Biochemist: The target is a protein, or possibly one domain of it, from Rhizobium leguminosarum bv. viciae strain 3841: MITTLRLQASAILLGGLFAGSVLQADALAQEGPGQGYAKIASGAYSVVAEVRAKPGKEAELRAVTLPLIDLVRSDPANLVYFLQENRETPGHFIFYEIFANEADFEAHNAMPYVKEWFAKLPELADGGVKVMRMQILAPAGD

The starting design is a 63-residue minibinder: MELTEEEIEEYFQEFMAEQRERKKEYPKNPGNIYPSFDPDNPADEDIVEAAFEYWLKRKLAKQ

In silico complex, binder last:
Amino acid sequence: MITTLRLQASAILLGGLFAGSVLQADALAQEGPGQGYAKIASGAYSVVAEVRAKPGKEAELRAVTLPLIDLVRSDPANLVYFLQENRETPGHFIFYEIFANEADFEAHNAMPYVKEWFAKLPELADGGVKVMRMQILAPAGD
Amino acid sequence: MELTEEEIEEYFQEFMAEQRERKKEYPKNPGNIYPSFDPDNPADEDIVEAAFEYWLKRKLAKQ
Repeated sequence: MITTLRLQASAILLGGLFAGSVLQADALAQEGPGQGYAKIASGAYSVVAEVRAKPGKEAELRAVTLPLIDLVRSDPANLVYFLQENRETPGHFIFYEIFANEADFEAHNAMPYVKEWFAKLPELADGGVKVMRMQILAPAGD
Repeated sequence: MELTEEEIEEYFQEFMAEQRERKKEYPKNPGNIYPSFDPDNPADEDIVEAAFEYWLKRKLAKQ
């Protein structure tokens, strides 16, 4: 009894008083690995966008594209943003992006800094941007 | 290098001709290749102006 009570009291009291530490430990133990991924609702508006540099323009396209990372991530409407370059093909970029809905994606494309990036593509990229509009799927049983 | 208004207009027409040819080369199939702007769509005028400035800067740098 004293040993059991001392364990509970020690965790609570060291954590800034009685209740906080024990409840926090129990909550963490119950959530398990991977539970953070469930915060993105199934059916969220995901986009895979692809652009390819013209031959000889790989470094230049990369240089004008990298500043988008911090700009897009500062926009609360963008939930996930990864700019990726193909390890085997310099100048082959994939954008992995998630928005709550299509309207948020369309508003993103209307931002002045995105339009300025679009404006550079005729000089730097082969073709345009290939856009695949994706649905986020849930695990079976959700 | 400073350009006259007439020289700027001539460069702009050259730029627009290039963008219209580029537009012909893009597939129209939704969810595939997507042009970054449409040179003939008034809604893209701000992008077209920015693209011309970028194109002109690079065009003149080659001289």

How does it sit?

Structural biologist: Its two helices rest against the target's helical stretch from Lys115 to Leu124, and the loop between them reaches the target strand around Val131. All structures and binding changes here are computed predictions, not measurements.

Biochemist: That design is our baseline until a mutant beats it. Binder Asn32 and Ser36 hydrogen-bond to the backbones of target Val131 and Phe118, and binder Arg58 forms salt bridges with target Glu60 and Glu123. What is expected from tyrosine in place of Asn32, proline in place of Ser36 and aspartate in place of Arg58?

Structural biologist: Probably greatly diminished binding, with no reliable pose. The target glutamates may repel aspartate, but the three mutations cannot be separated.

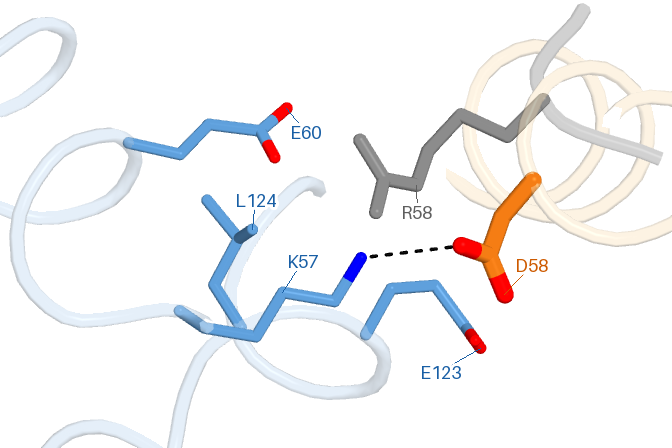
Aspartate in place of Arg58 near target Glu60 and Glu123, with the old side chain gray, the new one orange and target residues blue. In every panel, a dashed line is a polar contact in that particular model; a bond that most other predictions lack is treated as absent in the text.

Biochemist: Binder Arg22 and Tyr26 hydrogen-bond to target Gly127's backbone, and binder Asp46 pairs with target Lys115. Is binding better or worse with tyrosine in place of Arg22, glutamine in place of Tyr26 and tryptophan in place of Asp46?

Structural biologist: Much worse, most likely. The binder's placement becomes uncertain, perhaps because several polar contacts are disturbed together.

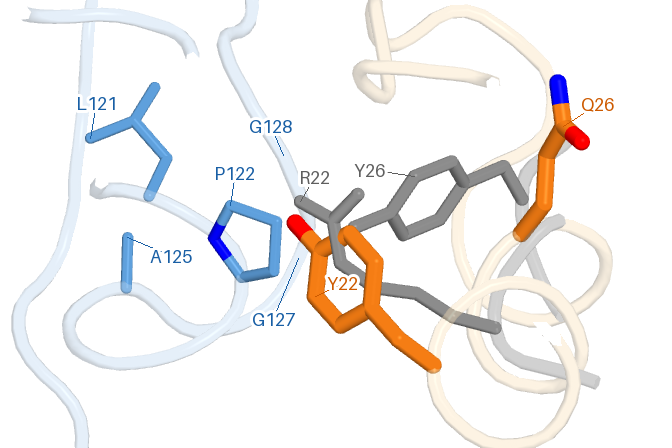
Tyrosine in place of Arg22 and glutamine in place of Tyr26, near target Pro122 and Gly127.

Biochemist: Binder Ala51 rests on target Ala119. Does methionine in place of Ala51, with aspartate in place of the salt-bridging Arg58, cost us anything?

Structural biologist: Yes, much predicted binding is lost, and no clear pose emerges. Besides the charge reversal, methionine may crowd a spot that suits alanine.

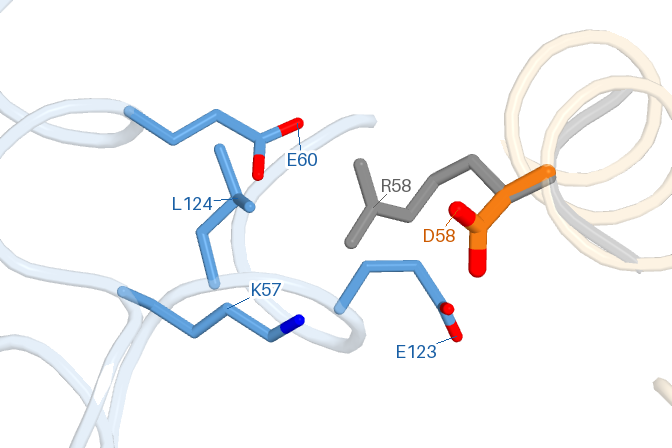
Aspartate in place of Arg58, overlaid on the baseline pose near target Glu60 and Glu123.

Biochemist: Binder Asn29 has no lasting target contact, while Asn32 bonds to target Val131. True or false: glycine in place of Asn29 with tyrosine in place of Asn32 would outperform the baseline.

Structural biologist: False, it is predicted to underperform. Tyr32 lies against target Lys130, the Val131 bond passes to binder Gly31, and binder Arg22 and Tyr26 lose their bonds to target Gly127. That suggests the loop slips along the strand.

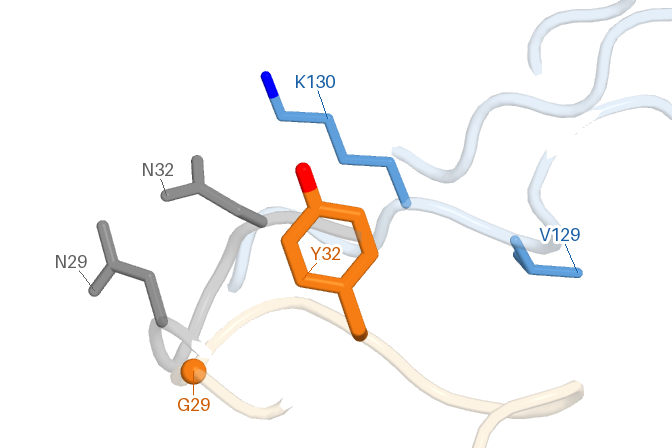
Tyrosine in place of Asn32 and glycine in place of Asn29, with target Val129 and Lys130 and the old binder overlaid on the new pose.

Biochemist: Binder Gln19 touches target Pro122, Tyr26 target Gly127, and Arg58 the glutamates. Is binding enhanced by aspartate in place of Gln19, leucine in place of Tyr26 and serine in place of Arg58?

Structural biologist: No, it is predicted to fall sharply, without a dependable pose. Serine cannot form arginine's salt bridges, which may contribute.

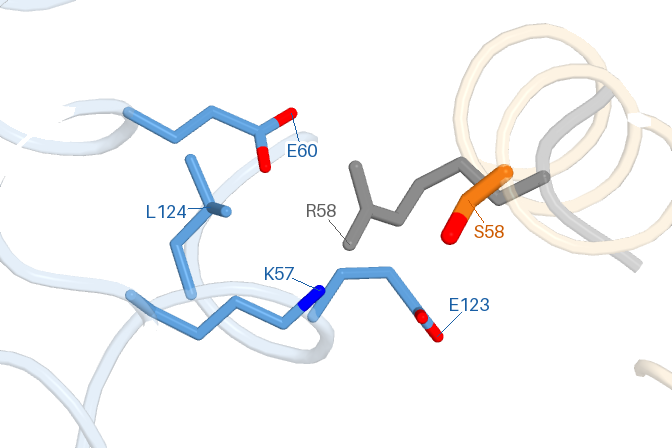
Serine in place of Arg58, near target Glu60 and Glu123.

Biochemist: Binder Ala51, Tyr54 and Trp55 together cover target Ala119, Lys120, Glu123 and Leu124. Are tyrosine in place of Ala51, leucine in place of Tyr54 and histidine in place of Trp55 tolerated?

Structural biologist: No, predicted affinity drops greatly. There is no trustworthy pose, but redistributing so much bulk could spoil the fit between the helices.

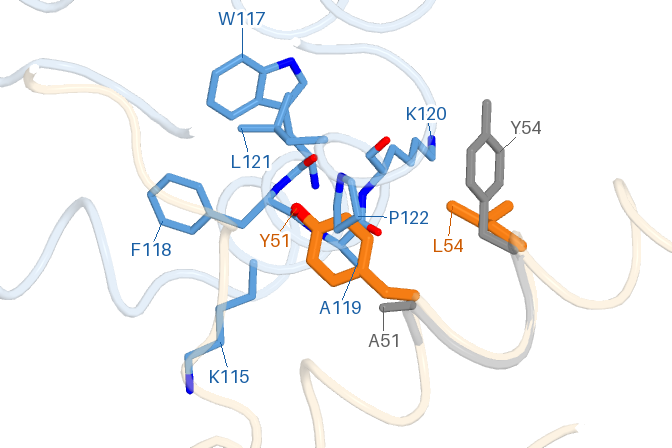
Leucine in place of Tyr54 and tyrosine in place of Ala51, overlaid on the baseline pose near target Ala119 and Lys120.

Biochemist: Binder Tyr26 and Ser36 bond to the target backbone at Gly127 and Phe118. What is the expected outcome of phenylalanine in place of Tyr26 and asparagine in place of Ser36?

Structural biologist: Probably much weaker binding. Both hydroxyls disappear, but with the pose unresolved, the cause stays open.

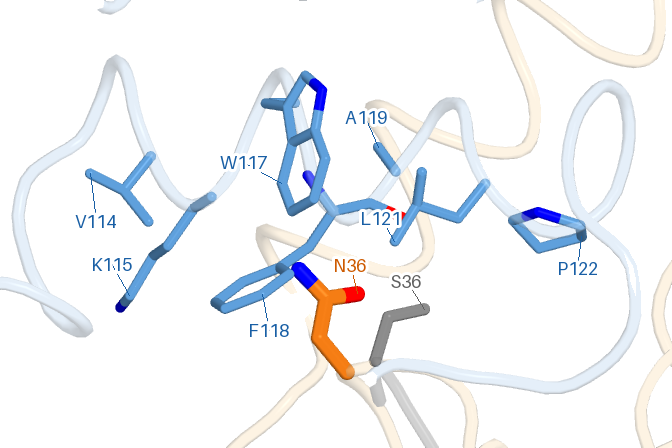
Asparagine in place of Ser36, overlaid on the baseline pose near target Phe118 and Leu121.

Biochemist: Binder Ile33 only grazes target Gly128 through Lys130, and Ser36 lies against target Phe118 and Leu121. Does binding get worse or better with tyrosine in place of Ile33 and proline in place of Ser36?

Structural biologist: Better, most likely, and this becomes the baseline. Tyr33 meets target Gly128 and hydrogen-bonds to its backbone, while Pro36 nestles against target Leu121, Pro122 and Gly128. Binder Tyr34 gains contacts with target Glu106 and Phe118. A stiffer, better-packed loop may outweigh losing the Gly127 hydrogen bonds and binder Gln19's contact, though neither mutation can take sole credit.

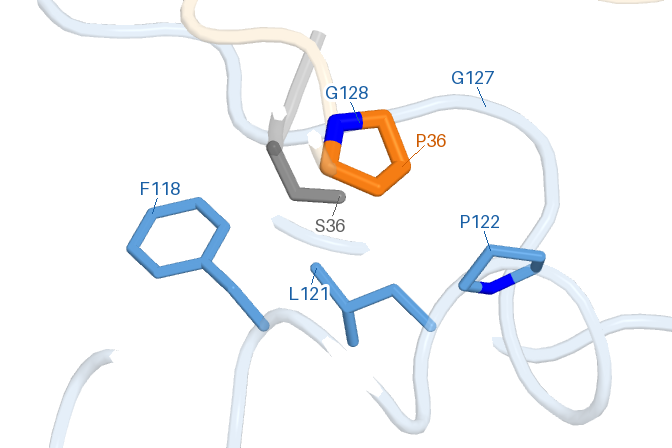
Proline in place of Ser36, near target Leu121, Pro122 and Gly128.

Biochemist: Binder Ala50 just brushes target Ala119. Does valine in place of Ala50, with glutamate in place of the salt-bridging Arg58, cost any binding?

Structural biologist: Yes, a large loss is predicted, with no settled pose. Again, an acid facing the target's glutamates is a plausible cause.

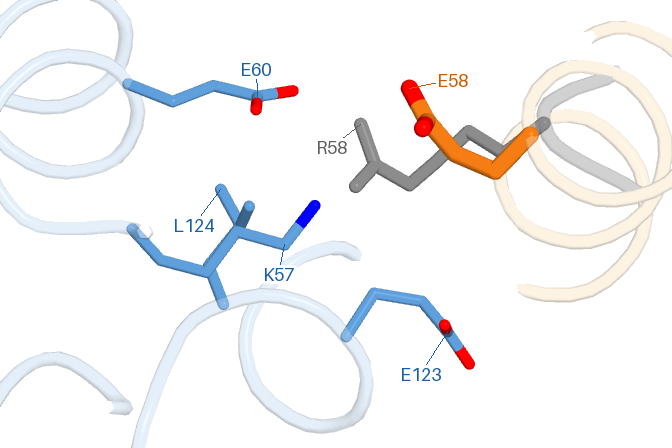
Glutamate in place of Arg58, near target Glu60 and Glu123.

Biochemist: Binder Pro35 skims target Phe118 and Gly128, and Arg58 holds both glutamates. True or false: tyrosine in place of Pro35 with lysine in place of Arg58 would beat the baseline.

Structural biologist: False, it is expected to bind less well. Tyr35 touches target Gly128, and Lys58 keeps target Glu60 but loses Glu123. Charge alone may not replace arginine's reach, although binder Tyr33 and Tyr34 also lose contacts.

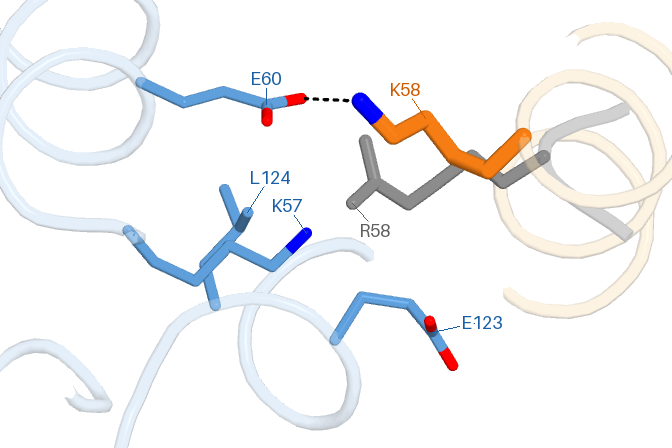
Lysine in place of Arg58, near target Glu60 and Glu123.

Biochemist: Binder Gly31 hardly reaches target Arg133. Is binding enhanced by aspartate in place of Gly31?

Structural biologist: Yes, predicted binding improves, and Asp31 joins the baseline. Its contact remains marginal, so contacts do not explain the gain. Attraction to the positive Arg133 is one possibility.

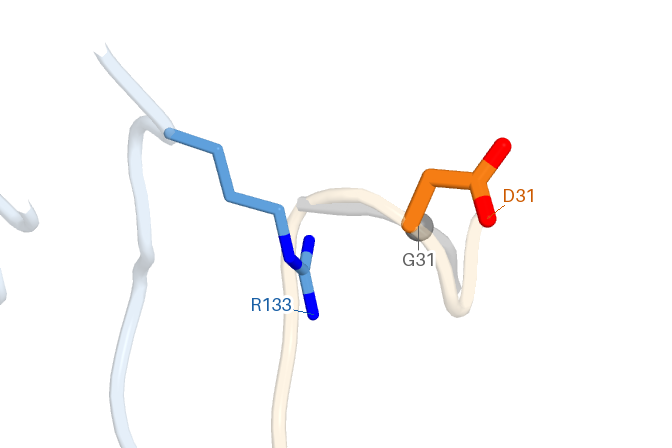
Aspartate in place of Gly31, near target Arg133.

Biochemist: Binder Arg22 now sits near target Lys54, rests on Pro122 and forms a salt bridge with Glu123. Is tryptophan in place of Arg22 tolerated?

Structural biologist: No, modelled affinity falls steeply. Tryptophan touches target Pro122 and Gly127, while binder Pro36 loses its Gly127 contact. Packing apparently cannot replace the salt bridge.

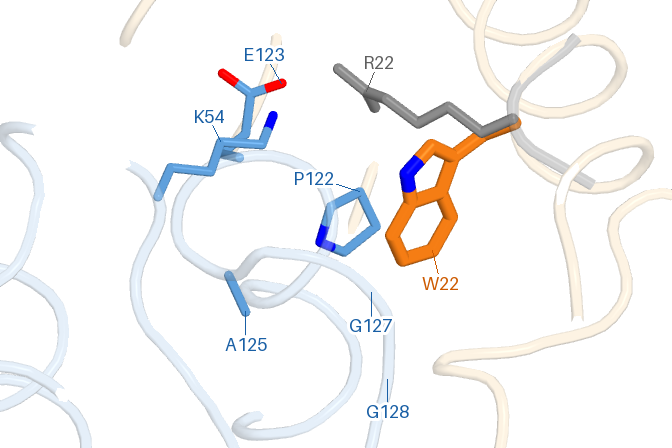
Tryptophan in place of Arg22, near target Pro122, Glu123 and Gly127.

Biochemist: Binder Asn29 still has no regular partner on the target. What should we expect from glycine in place of Asn29 alone?

Structural biologist: Probably diminished binding. Glycine finds no partner either, but target Gly127 trades contact with binder Pro36 for binder Tyr26. Extra flexibility may unsettle the loop.

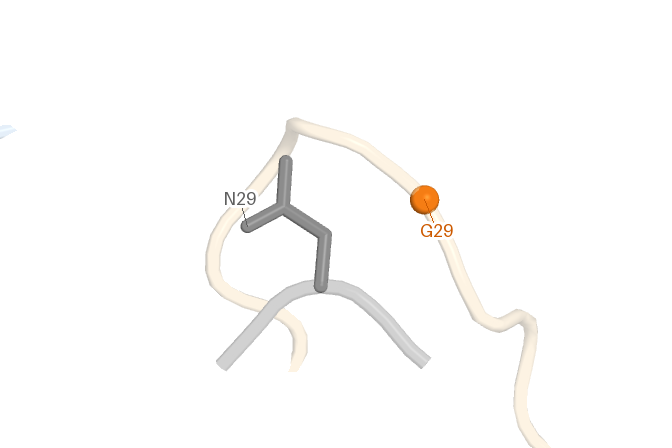
Glycine in place of Asn29, with the old binder overlaid on the new pose and no target residue close enough to draw.

Biochemist: Binder Arg22 and Arg58 both pair with target Glu123. Is binding better or worse with tryptophan in place of Arg22 and aspartate in place of Arg58?

Structural biologist: Far worse, most likely. No convincing pose remains, plausibly because Glu123 loses both positive partners.

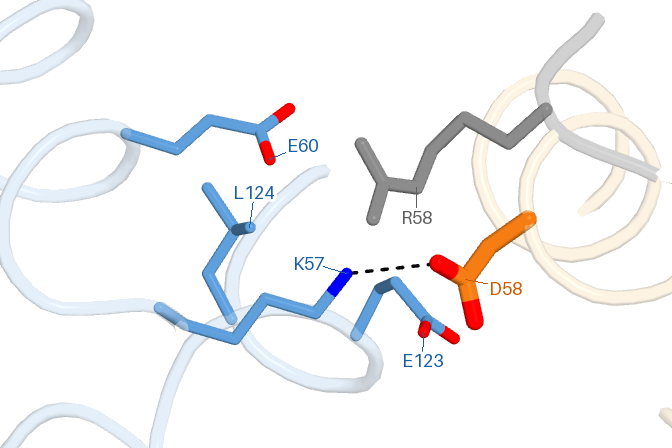
Aspartate in place of Arg58, near target Glu60 and Glu123.

Biochemist: Binder Asn32, Ala51 and Arg58 still meet target Val131, Ala119 and the glutamates, respectively. Is there a cost to tyrosine in place of Asn32, methionine in place of Ala51 and aspartate in place of Arg58?

Structural biologist: Yes, a heavy one in predicted binding, and the pose is uncertain. The last two mutations already fare badly together, so tyrosine need not be responsible.

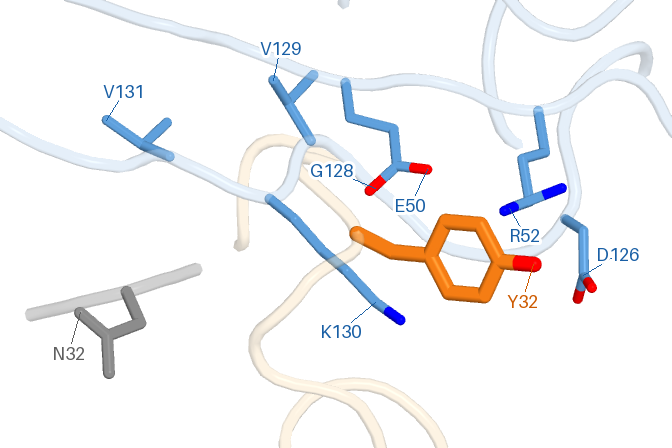
Tyrosine in place of Asn32, overlaid on the baseline pose near target Lys130 and Val131.

Biochemist: Unlike the two salt-bridging arginines, binder Lys28 has no stable target contact. True or false: tryptophan in place of Arg22, aspartate in place of Lys28 and aspartate in place of Arg58 would outperform the baseline.

Structural biologist: False, this mutant is predicted to underperform badly, with no reliable placement. Losing both arginines is probably enough, leaving Asp28's effect unknown.

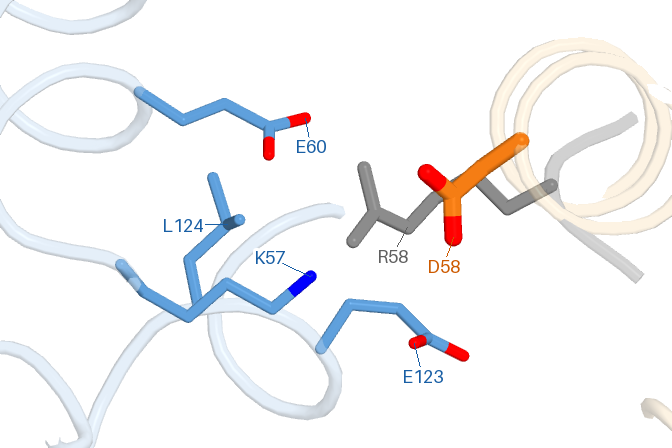
Aspartate in place of Arg58, near target Lys57, Glu60 and Glu123.

Biochemist: Is binding enhanced by serine in place of Arg22, the partner of target Pro122 and Glu123?

Structural biologist: No, it is greatly diminished in the prediction. Serine makes no lasting contact, though binder Tyr34 picks up target Asn109. With both small and bulky replacements losing, arginine's charge and reach seem to matter.

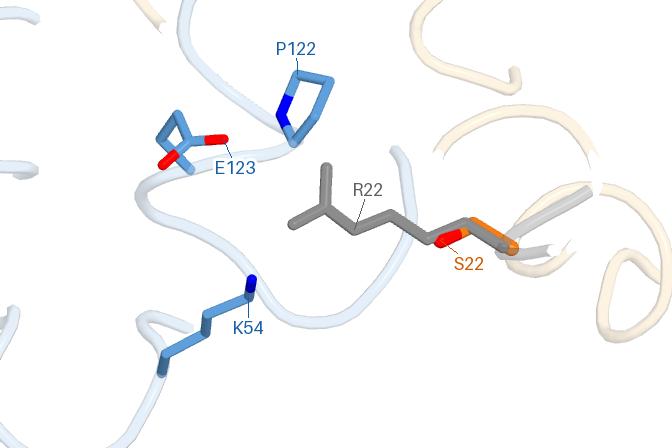
Serine in place of Arg22, near target Lys54, Pro122 and Glu123.

Biochemist: Binder Glu2 has no consistent contact, and Asn32 bonds to target Val131. Binder Tyr34 touches target Phe105, Phe118 and Val131 and bonds to Val129 and Arg133. Are lysine in place of Glu2, tyrosine in place of Asn32 and leucine in place of Tyr34 tolerated?

Structural biologist: Yes, predicted affinity even improves, and all three enter the baseline. Tyr32 and Leu34 keep the backbone bonds to target Val131 and Val129. Leucine gives up target Phe105 and Arg133 but still covers Phe118 and Val131, and binder Pro30's backbone gains a bond to Arg133. Leucine may suit this hydrophobic patch better, but no mutation is isolated.

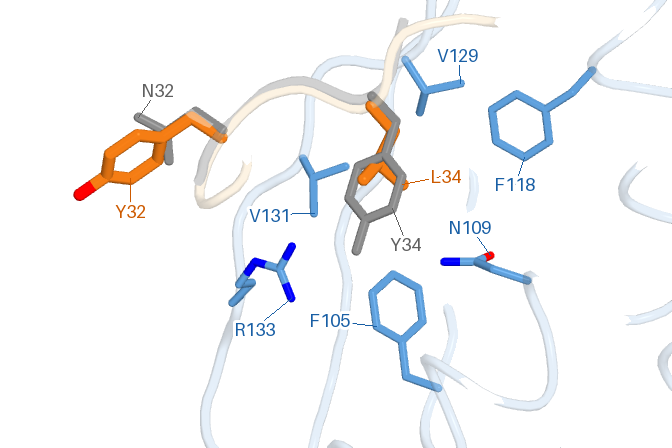
Leucine in place of Tyr34 and tyrosine in place of Asn32, near target Phe118, Val129 and Val131.

Biochemist: Binder Leu34 covers that patch, Pro36 meets target Leu121, Pro122, Gly127 and Gly128, and binder Ile47 touches target Lys115 and Ala119. What is expected from tyrosine in place of Leu34, leucine in place of Pro36 and lysine in place of Ile47?

Structural biologist: Probably much weaker binding, with no well-defined pose. Earlier baselines accommodate Tyr34, so suspicion falls on losing proline's rigidity or putting lysine beside target Lys115.

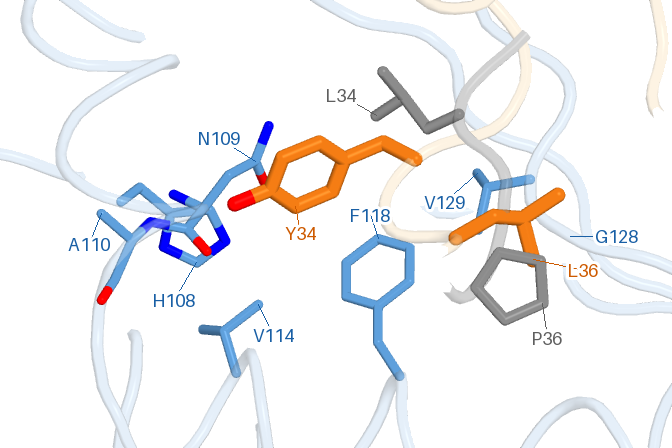
Tyrosine in place of Leu34 and leucine in place of Pro36, overlaid on the baseline pose near target Phe118 and Gly128.

Biochemist: Which design comes out best?

Structural biologist: The one carrying Lys2, Asp31, Tyr32, Tyr33, Leu34 and Pro36, which has a confidently modelled interface and is predicted to bind far better than the start: MKLTEEEIEEYFQEFMAEQRERKKEYPKNPDYYLPPFDPDNPADEDIVEAAFEYWLKRKLAKQ

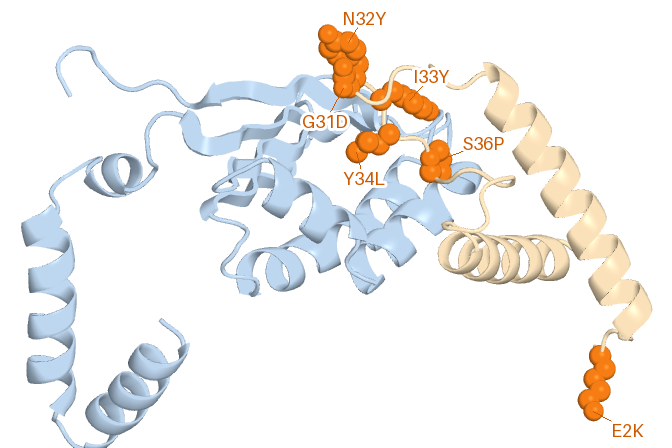
The final complex, with the target pale blue, the binder pale orange and side chains that differ from the start as orange spheres.

Biochemist: So what does this target want from a binder?

Structural biologist: The predictions favor arginines at binder positions 22 and 58, both pairing with target Glu123 and the latter also with Glu60. Single mutations support Arg22, whereas Arg58 only changes alongside other residues. They also favor a loop whose backbone pairs with target Val129 and Val131. In that binder loop, aspartate at 31 lies near target Arg133, and tyrosine at 33, leucine at 34 and proline at 36 supply packing, though those three arrive in combinations.

On the binder's second helix, the favored design keeps Asp46 and Ile47 against target Lys115, a small Ala51, and aromatic Tyr54 and Trp55. The predictions argue against an acid at 58, a neutral tryptophan or serine at 22, wholesale reshaping of that helix face, and glycine at 29, which seems to matter even without a direct contact.